Engineer: How can a small protein grip a site that offers exposed strand backbone, hydrophobic side chains and scattered charges? The target is restriction endonuclease subunit S from Gammaproteobacteria, possibly just one domain, and the binder has 67 residues.

Target: MDFFEVNSGGTPSKSNLDYWNNGNIPWIKSESCNNKPIYSANNFITEIGLKESSAKLLKPKTTLIALVGATIFKTAFLEFTATTNQNIASIKSKVPDAISDKFIFYYITNLYNKLKLEMNDYGMLNLTTLRQFKVPIPSIKEQKRIISILDKFDTLTNSLSDGLPKEIALRQKQYEYYRDLLLGFDN

Starting binder: MIKLKFFKNKRGQLVTAIIDGNQTLELMSPPPDPEYIDQVRKVFKKFLPDTADEAMEQYLKFAKENQ

The two are predicted to dock like this:
């Protein structure tokens, strides 16, 4: 039994314009994975493109992680209904009232950013590796506390518009330090 | 077959582990209160639907013995 819903996406045949022209179904590529929530897409597929490909329709509150490419190991938190290409894995809680999807987003983001720092030549990530990690789940109160703290850092980082590079870099380092501290669970 | 294990980790935290082959879900227990007990019950009902009441009994025994 899988404790989480874990899938990969698909790319409808690009030579069949019926899969793309006038499409209204968001289709996410790994370049959108920048360790942040996403609220829109730059690419779209049609209903026929969805039906006749390996693309899968994903619910809001789904964690995306890039499996290859320049953004490998980076995540996104999907805030709308969408599909993805084959180079993105999706992870969603089966029990969101007890295992928060936003907590999973932050946990996965911290875990895989640490793995990337420890690996020199890792060129791709696969679903088997994603399914084998132990996932520590604190109380829902603690999940909410961690989410609240990390959301505040994300909001502060995004609200800095005046371009003091040292101050922005400091807050990003503080965010990463507290994310690792708050999400560091022991076996 | 899904297995339950109860143990203290290296930091002294109480852990309830739900194990299915190579996959493990670890619930990191605070001192239990009604809200946390309800959270544990929801997880057991989802992943152990036929034995959730037995799993809860085991969890509550473990939690009581380690207060």

Analyst: It has to replace water with hydrogen-bond partners while covering the nonpolar surface. The structures and outcomes here are all predictions, with no measured affinities behind them. Initially, the binder's third strand pairs with target V135 and I137, while its first helix meets the target's loops around V95 and S139.

Engineer: What does the first round, M28F+A63V in the binder, do?

Analyst: It is expected to reduce affinity. On the third strand, F28 keeps methionine's backbone bond to target I137 and its packing on P136 and F185, but stops packing against I137. Position 63, in the second helix, has no lasting target contact either way. Valine suits helices less than alanine, so either mutation could be responsible.

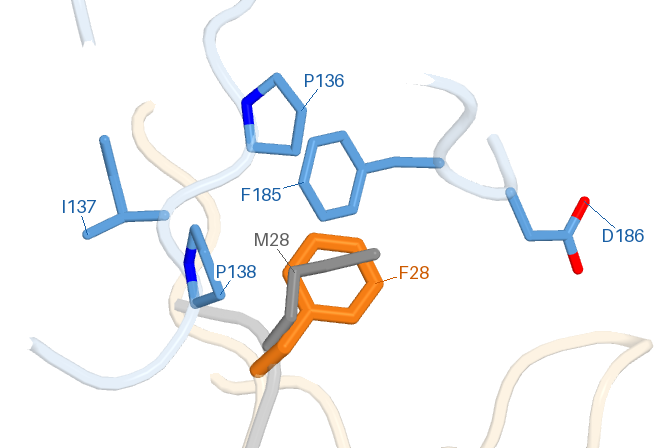
Binder M28F near target P136, I137 and F185, with the old side chain gray, the new one orange and target residues blue. Dashes in these pictures mark polar contacts in a single prediction; the description keeps to bonds found in a majority of the models.

Engineer: And L25Q+F47M?

Analyst: The modelled interaction gets much weaker, with no reliable placement of the binder. Third-strand L25 normally nestles against target F3, F4, I99 and I137, while F47 in the first helix covers M1, F3, K94 and V95. A polar amide and a flexible chain probably serve this largely hydrophobic patch poorly.

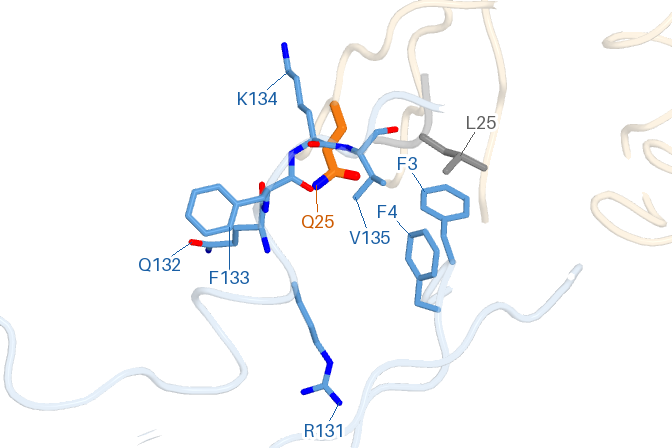
L25Q overlaid on the earlier pose, near target F3, F4 and V135.

Engineer: What about K10Y+E26R?

Analyst: The calculation strongly disfavors it and leaves the docking uncertain. Binder loop residue K10 only grazes target D186 and N187. E26, on the third strand, lies against target K134 and makes backbone bonds to V135 and I137. Arginine beside that lysine could be repulsive, though tyrosine's share is unknown.

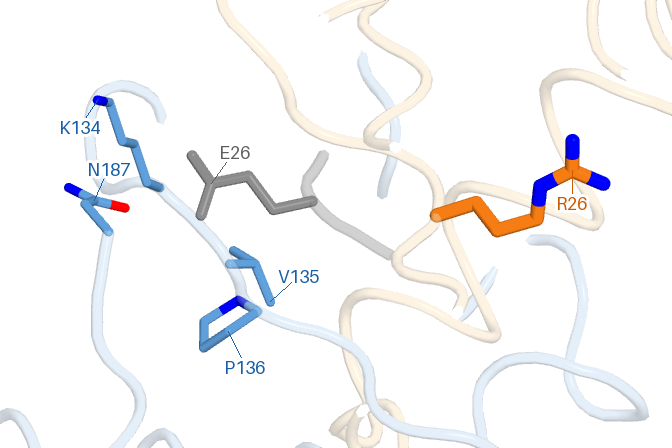
E26R superimposed on the earlier pose, beside target K134, V135 and P136.

Engineer: How does E26V+L27I fare?

Analyst: It is expected to reduce affinity sharply, and no convincing complex emerges. Branched residues generally suit strands, but valine removes the negative charge near target K134, and isoleucine reshapes the binder side chain resting on target I137. Either might matter.

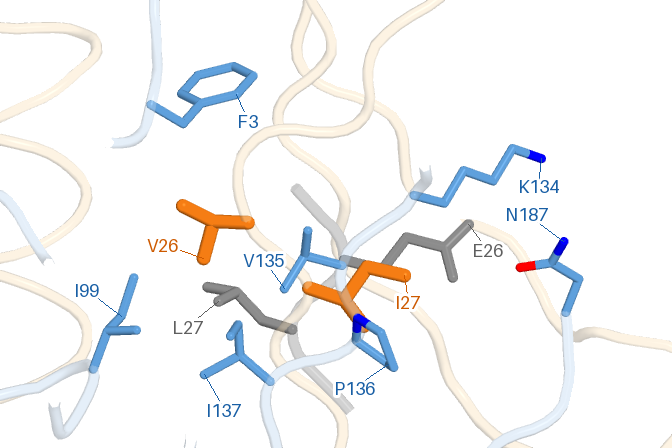
E26V+L27I placed on the earlier pose, near target K134, V135 and I137.

Engineer: What happens with N9V+E26Y?

Analyst: The modelled interaction becomes far weaker. Valine on the first strand loses asparagine's hydrogen bond to the target's D186 backbone. Y26 keeps its backbone bonds and spreads over target K134, V135, P136 and F185, but binder M28 loses its backbone bond to I137. The broader packing apparently fails to compensate.

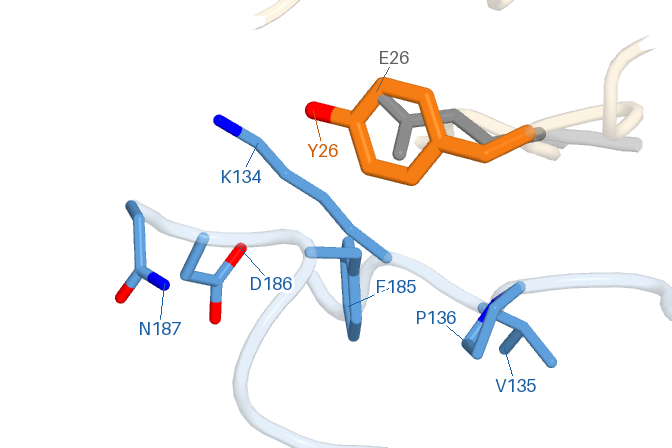
E26Y beside target K134, P136 and F185.

Engineer: And R11M+K46Q?

Analyst: This pair is disfavored by the calculation. In the binder's loop, R11 packs against target D186, whereas methionine just brushes it. In the first helix, Q46 retains target V95 but loses K94. Binder M28 and P30 also shed some packing. Long, positively charged side chains may fit these spots better.

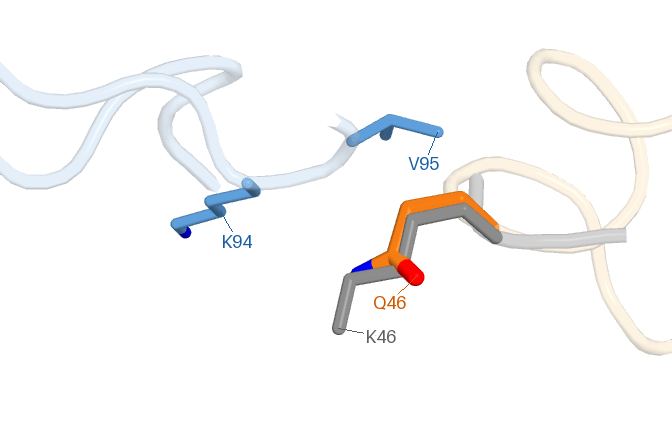
K46Q next to target K94 and V95.

Engineer: What comes of Q13D+M28F?

Analyst: It is expected to enhance affinity, and becomes the running best. Second-strand D13 skims target F185, where glutamine had no steady contact. F28 packs on target P136, I137 and F185, a plausible seat for an aromatic ring, though without the backbone bond. Binder T24 and Y36 gain bonds to the backbone of target F133 and I137, respectively, while binder D33 loses its salt bridge to K141. M28F also appeared in a disfavored pair, so context seems to matter, and neither mutation earns sole credit.

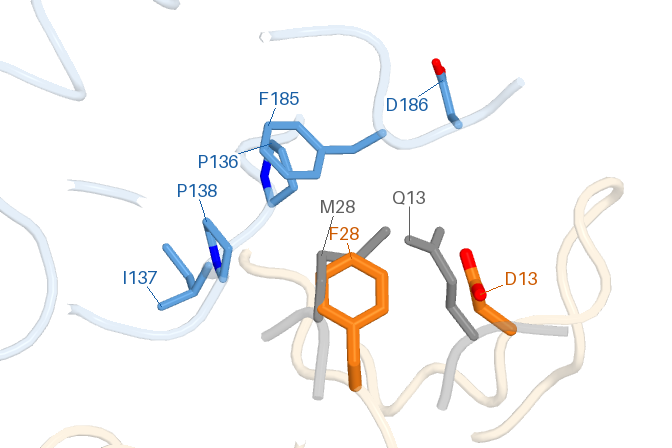
Q13D+M28F near target P136, I137 and F185.

Engineer: Building on that, what does Q23R+F47Y do?

Analyst: The modelled interaction weakens greatly, and the binder's position becomes uncertain. Third-strand Q23 bonds to the target's F3 backbone and lies against R131, which might repel an arginine. Tyrosine adds a hydroxyl to the binder ring covering target F3 and V95, where burying it could be costly.

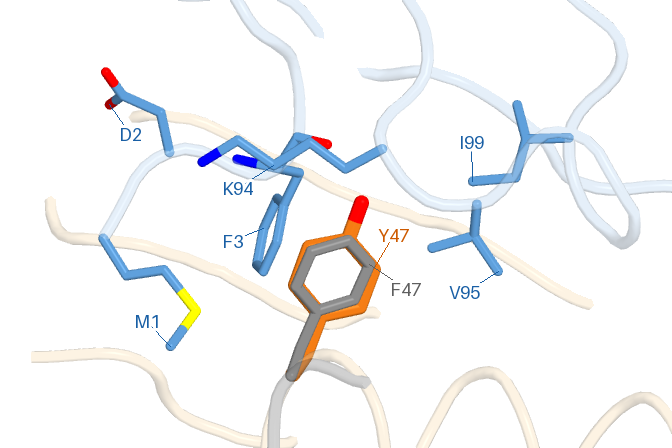
F47Y overlaid on the earlier pose, among target M1, F3, K94 and V95.

Engineer: How about I2L+E26M?

Analyst: It is heavily disfavored by the calculation. Near the binder's N-terminus, L2 packs on target F3, which isoleucine only grazed. M26 preserves the backbone bonds and adds packing on target K134, V135 and P136. These contacts don't explain the decline, though the missing negative charge might.

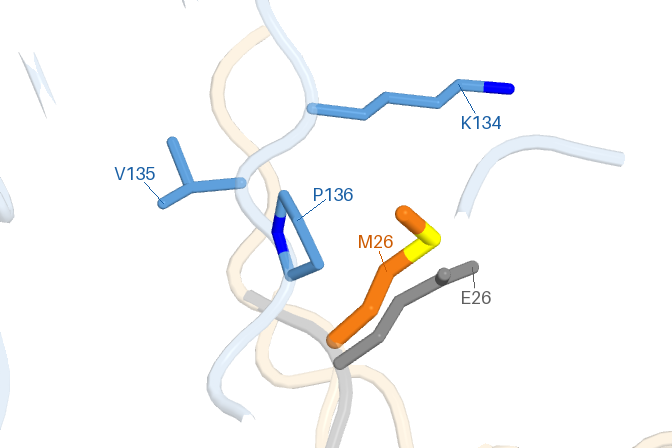
E26M alongside target K134, V135 and P136.

Engineer: And L27D+F47T?

Analyst: A large drop in affinity is expected, with no dependable binding arrangement. Aspartate puts a charge where leucine meets target I137, and threonine is much smaller than the ring spanning target M1, F3, K94 and V95. Both probably sacrifice hydrophobic cover.

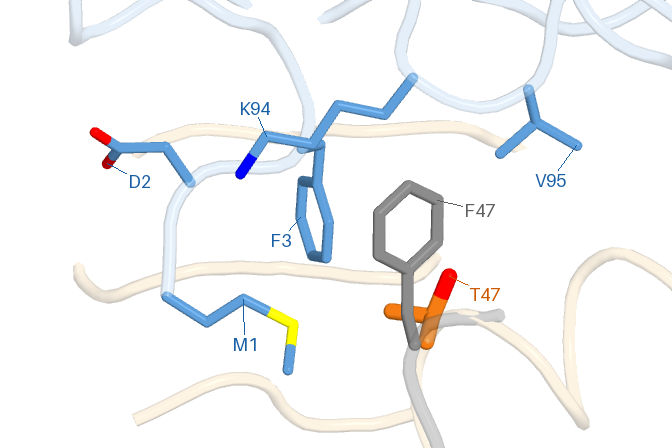
F47T set on the earlier pose, near target M1, F3 and V95.

Engineer: What does D20W+E26I give?

Analyst: The modelled interaction gets much weaker, and the complex is poorly defined. Second-strand D20 hydrogen-bonds to the target's M1 backbone, a role bulky tryptophan is unlikely to fill. Isoleucine also removes the acid from the binder's pairing strand, so the causes can't be separated.

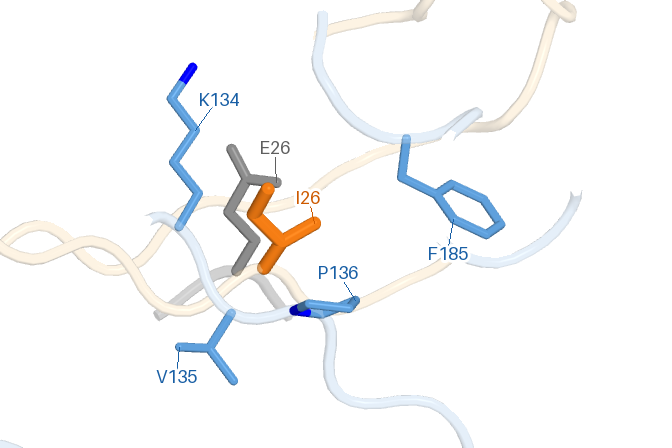
E26I near target K134, V135, P136 and F185.

Engineer: What about R11I+E26R?

Analyst: The calculation strongly disfavors it and finds no trustworthy placement. In the running best, R11 hydrogen-bonds to the backbone of target G184 and F185, which isoleucine's side chain cannot do. The charge reversal at binder position 26 may add to the cost.

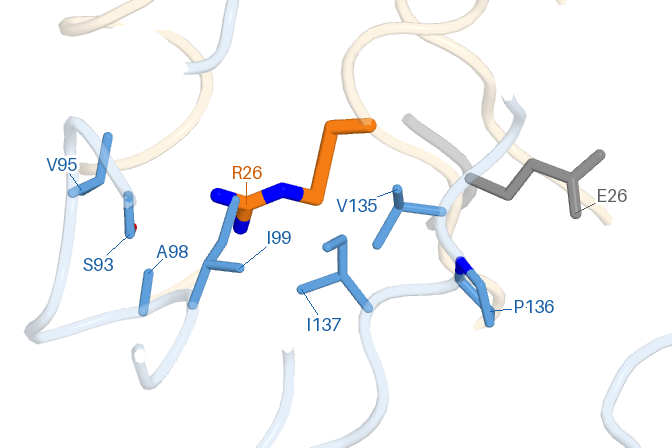
E26R superimposed on the earlier pose, with target I99, V135, P136 and I137.

Engineer: How does N22G+K42R turn out?

Analyst: The modelled interaction gets stronger, making this the running best. Loop residue N22 only skims target R131, Q132 and F133, whereas G22 forms a backbone bond with F133. Glycine's flexibility may let the strand pairing extend. In the first helix, K42 hardly reaches target D97, but R42 makes a salt bridge with it and bonds to its backbone, as arginine's multiple donors allow. Either mutation or both could explain the gain.

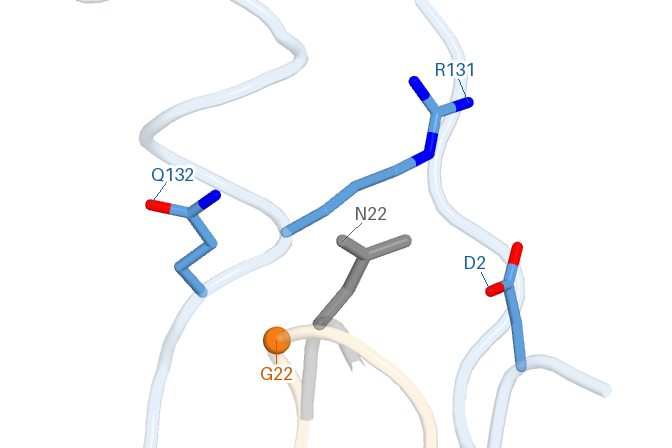
N22G near target D2, R131 and Q132.

Engineer: From there, what does I18G+I19T do?

Analyst: It is expected to reduce affinity substantially. On the second strand, G18 gives up most of isoleucine's contact with target F3, and T19 loses a faint one. Binder G22 also loses its bond to target F133. Despite some new contacts elsewhere, stripping hydrophobic bulk probably exposes F3 and loosens the binder's sheet.

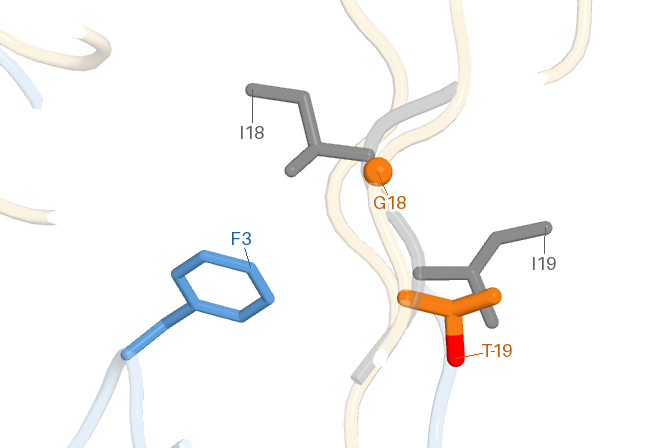
I18G+I19T beside target F3.

Engineer: And K10E+I18L?

Analyst: Predicted affinity is about unchanged, so the running best stands. L18 packs on target F3 as isoleucine does, while E10 drops lysine's contact with target N187. Unless the effects cancel, position 18 accepts a similar hydrophobe and that loop contact matters little.

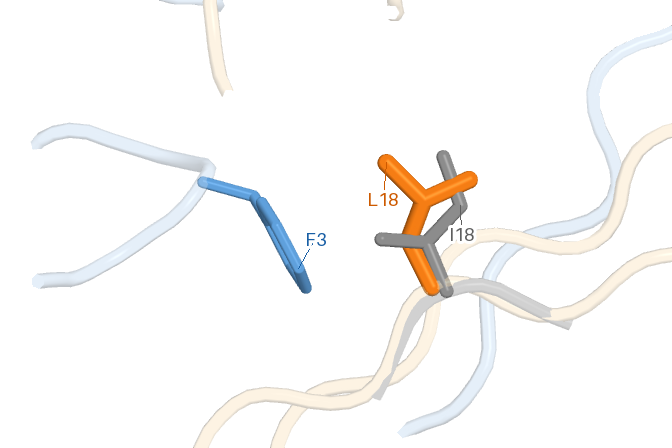
I18L next to target F3.

Engineer: What about R11H+E26P?

Analyst: It is strongly disfavored by the calculation, with no credible docked structure. Histidine has less reach than the arginine bonding to target G184. Proline removes the negative charge and also the backbone NH, which probably disrupts pairing with target V135 and I137.

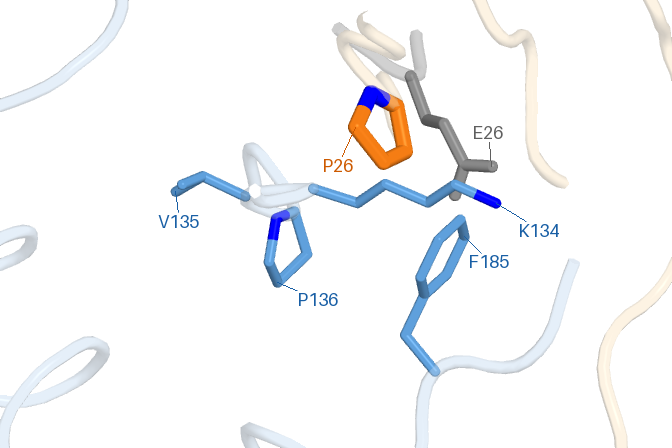
E26P near target K134, V135 and P136.

Engineer: Which design is best overall?

Analyst: The one carrying Q13D+N22G+M28F+K42R. Its predicted affinity is far above the starting design's, and its interface is modelled with confidence.

Final binder: MIKLKFFKNKRGDLVTAIIDGGQTLELFSPPPDPEYIDQVRRVFKKFLPDTADEAMEQYLKFAKENQ

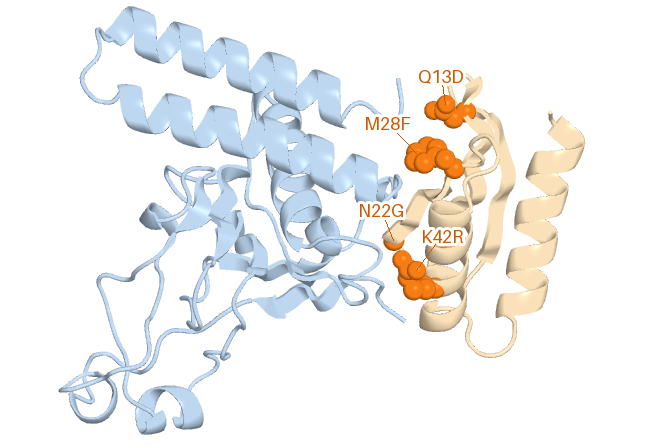
The whole final complex, with the target pale blue, the binder pale orange and side chains that differ from the start as orange spheres.

Engineer: So what does this target want from a binder?

Analyst: The predictions favor backbone pairing from binder positions 22, 24 and 26 to target F133, V135 and I137, flanked by hydrophobic side chains. Those are L25, F47 and isoleucine or leucine at 18 around target F3, L27 on target I137, and F28, alongside D13, over target P136 and F185.

Around that core, they favor flexible G22, R42 facing target D97, long basic residues at 11 and 46, and hydrogen bonding from binder D20, Q23, Y36 and Q39 to the target's backbone. Glutamate at 26 looks worth keeping, since every pair replacing it is strongly disfavored, even with extra packing.

They argue against polar or undersized residues on the hydrophobic patch, and against proline in the pairing strand. Because every round changes two residues, these preferences for individual positions remain inferences.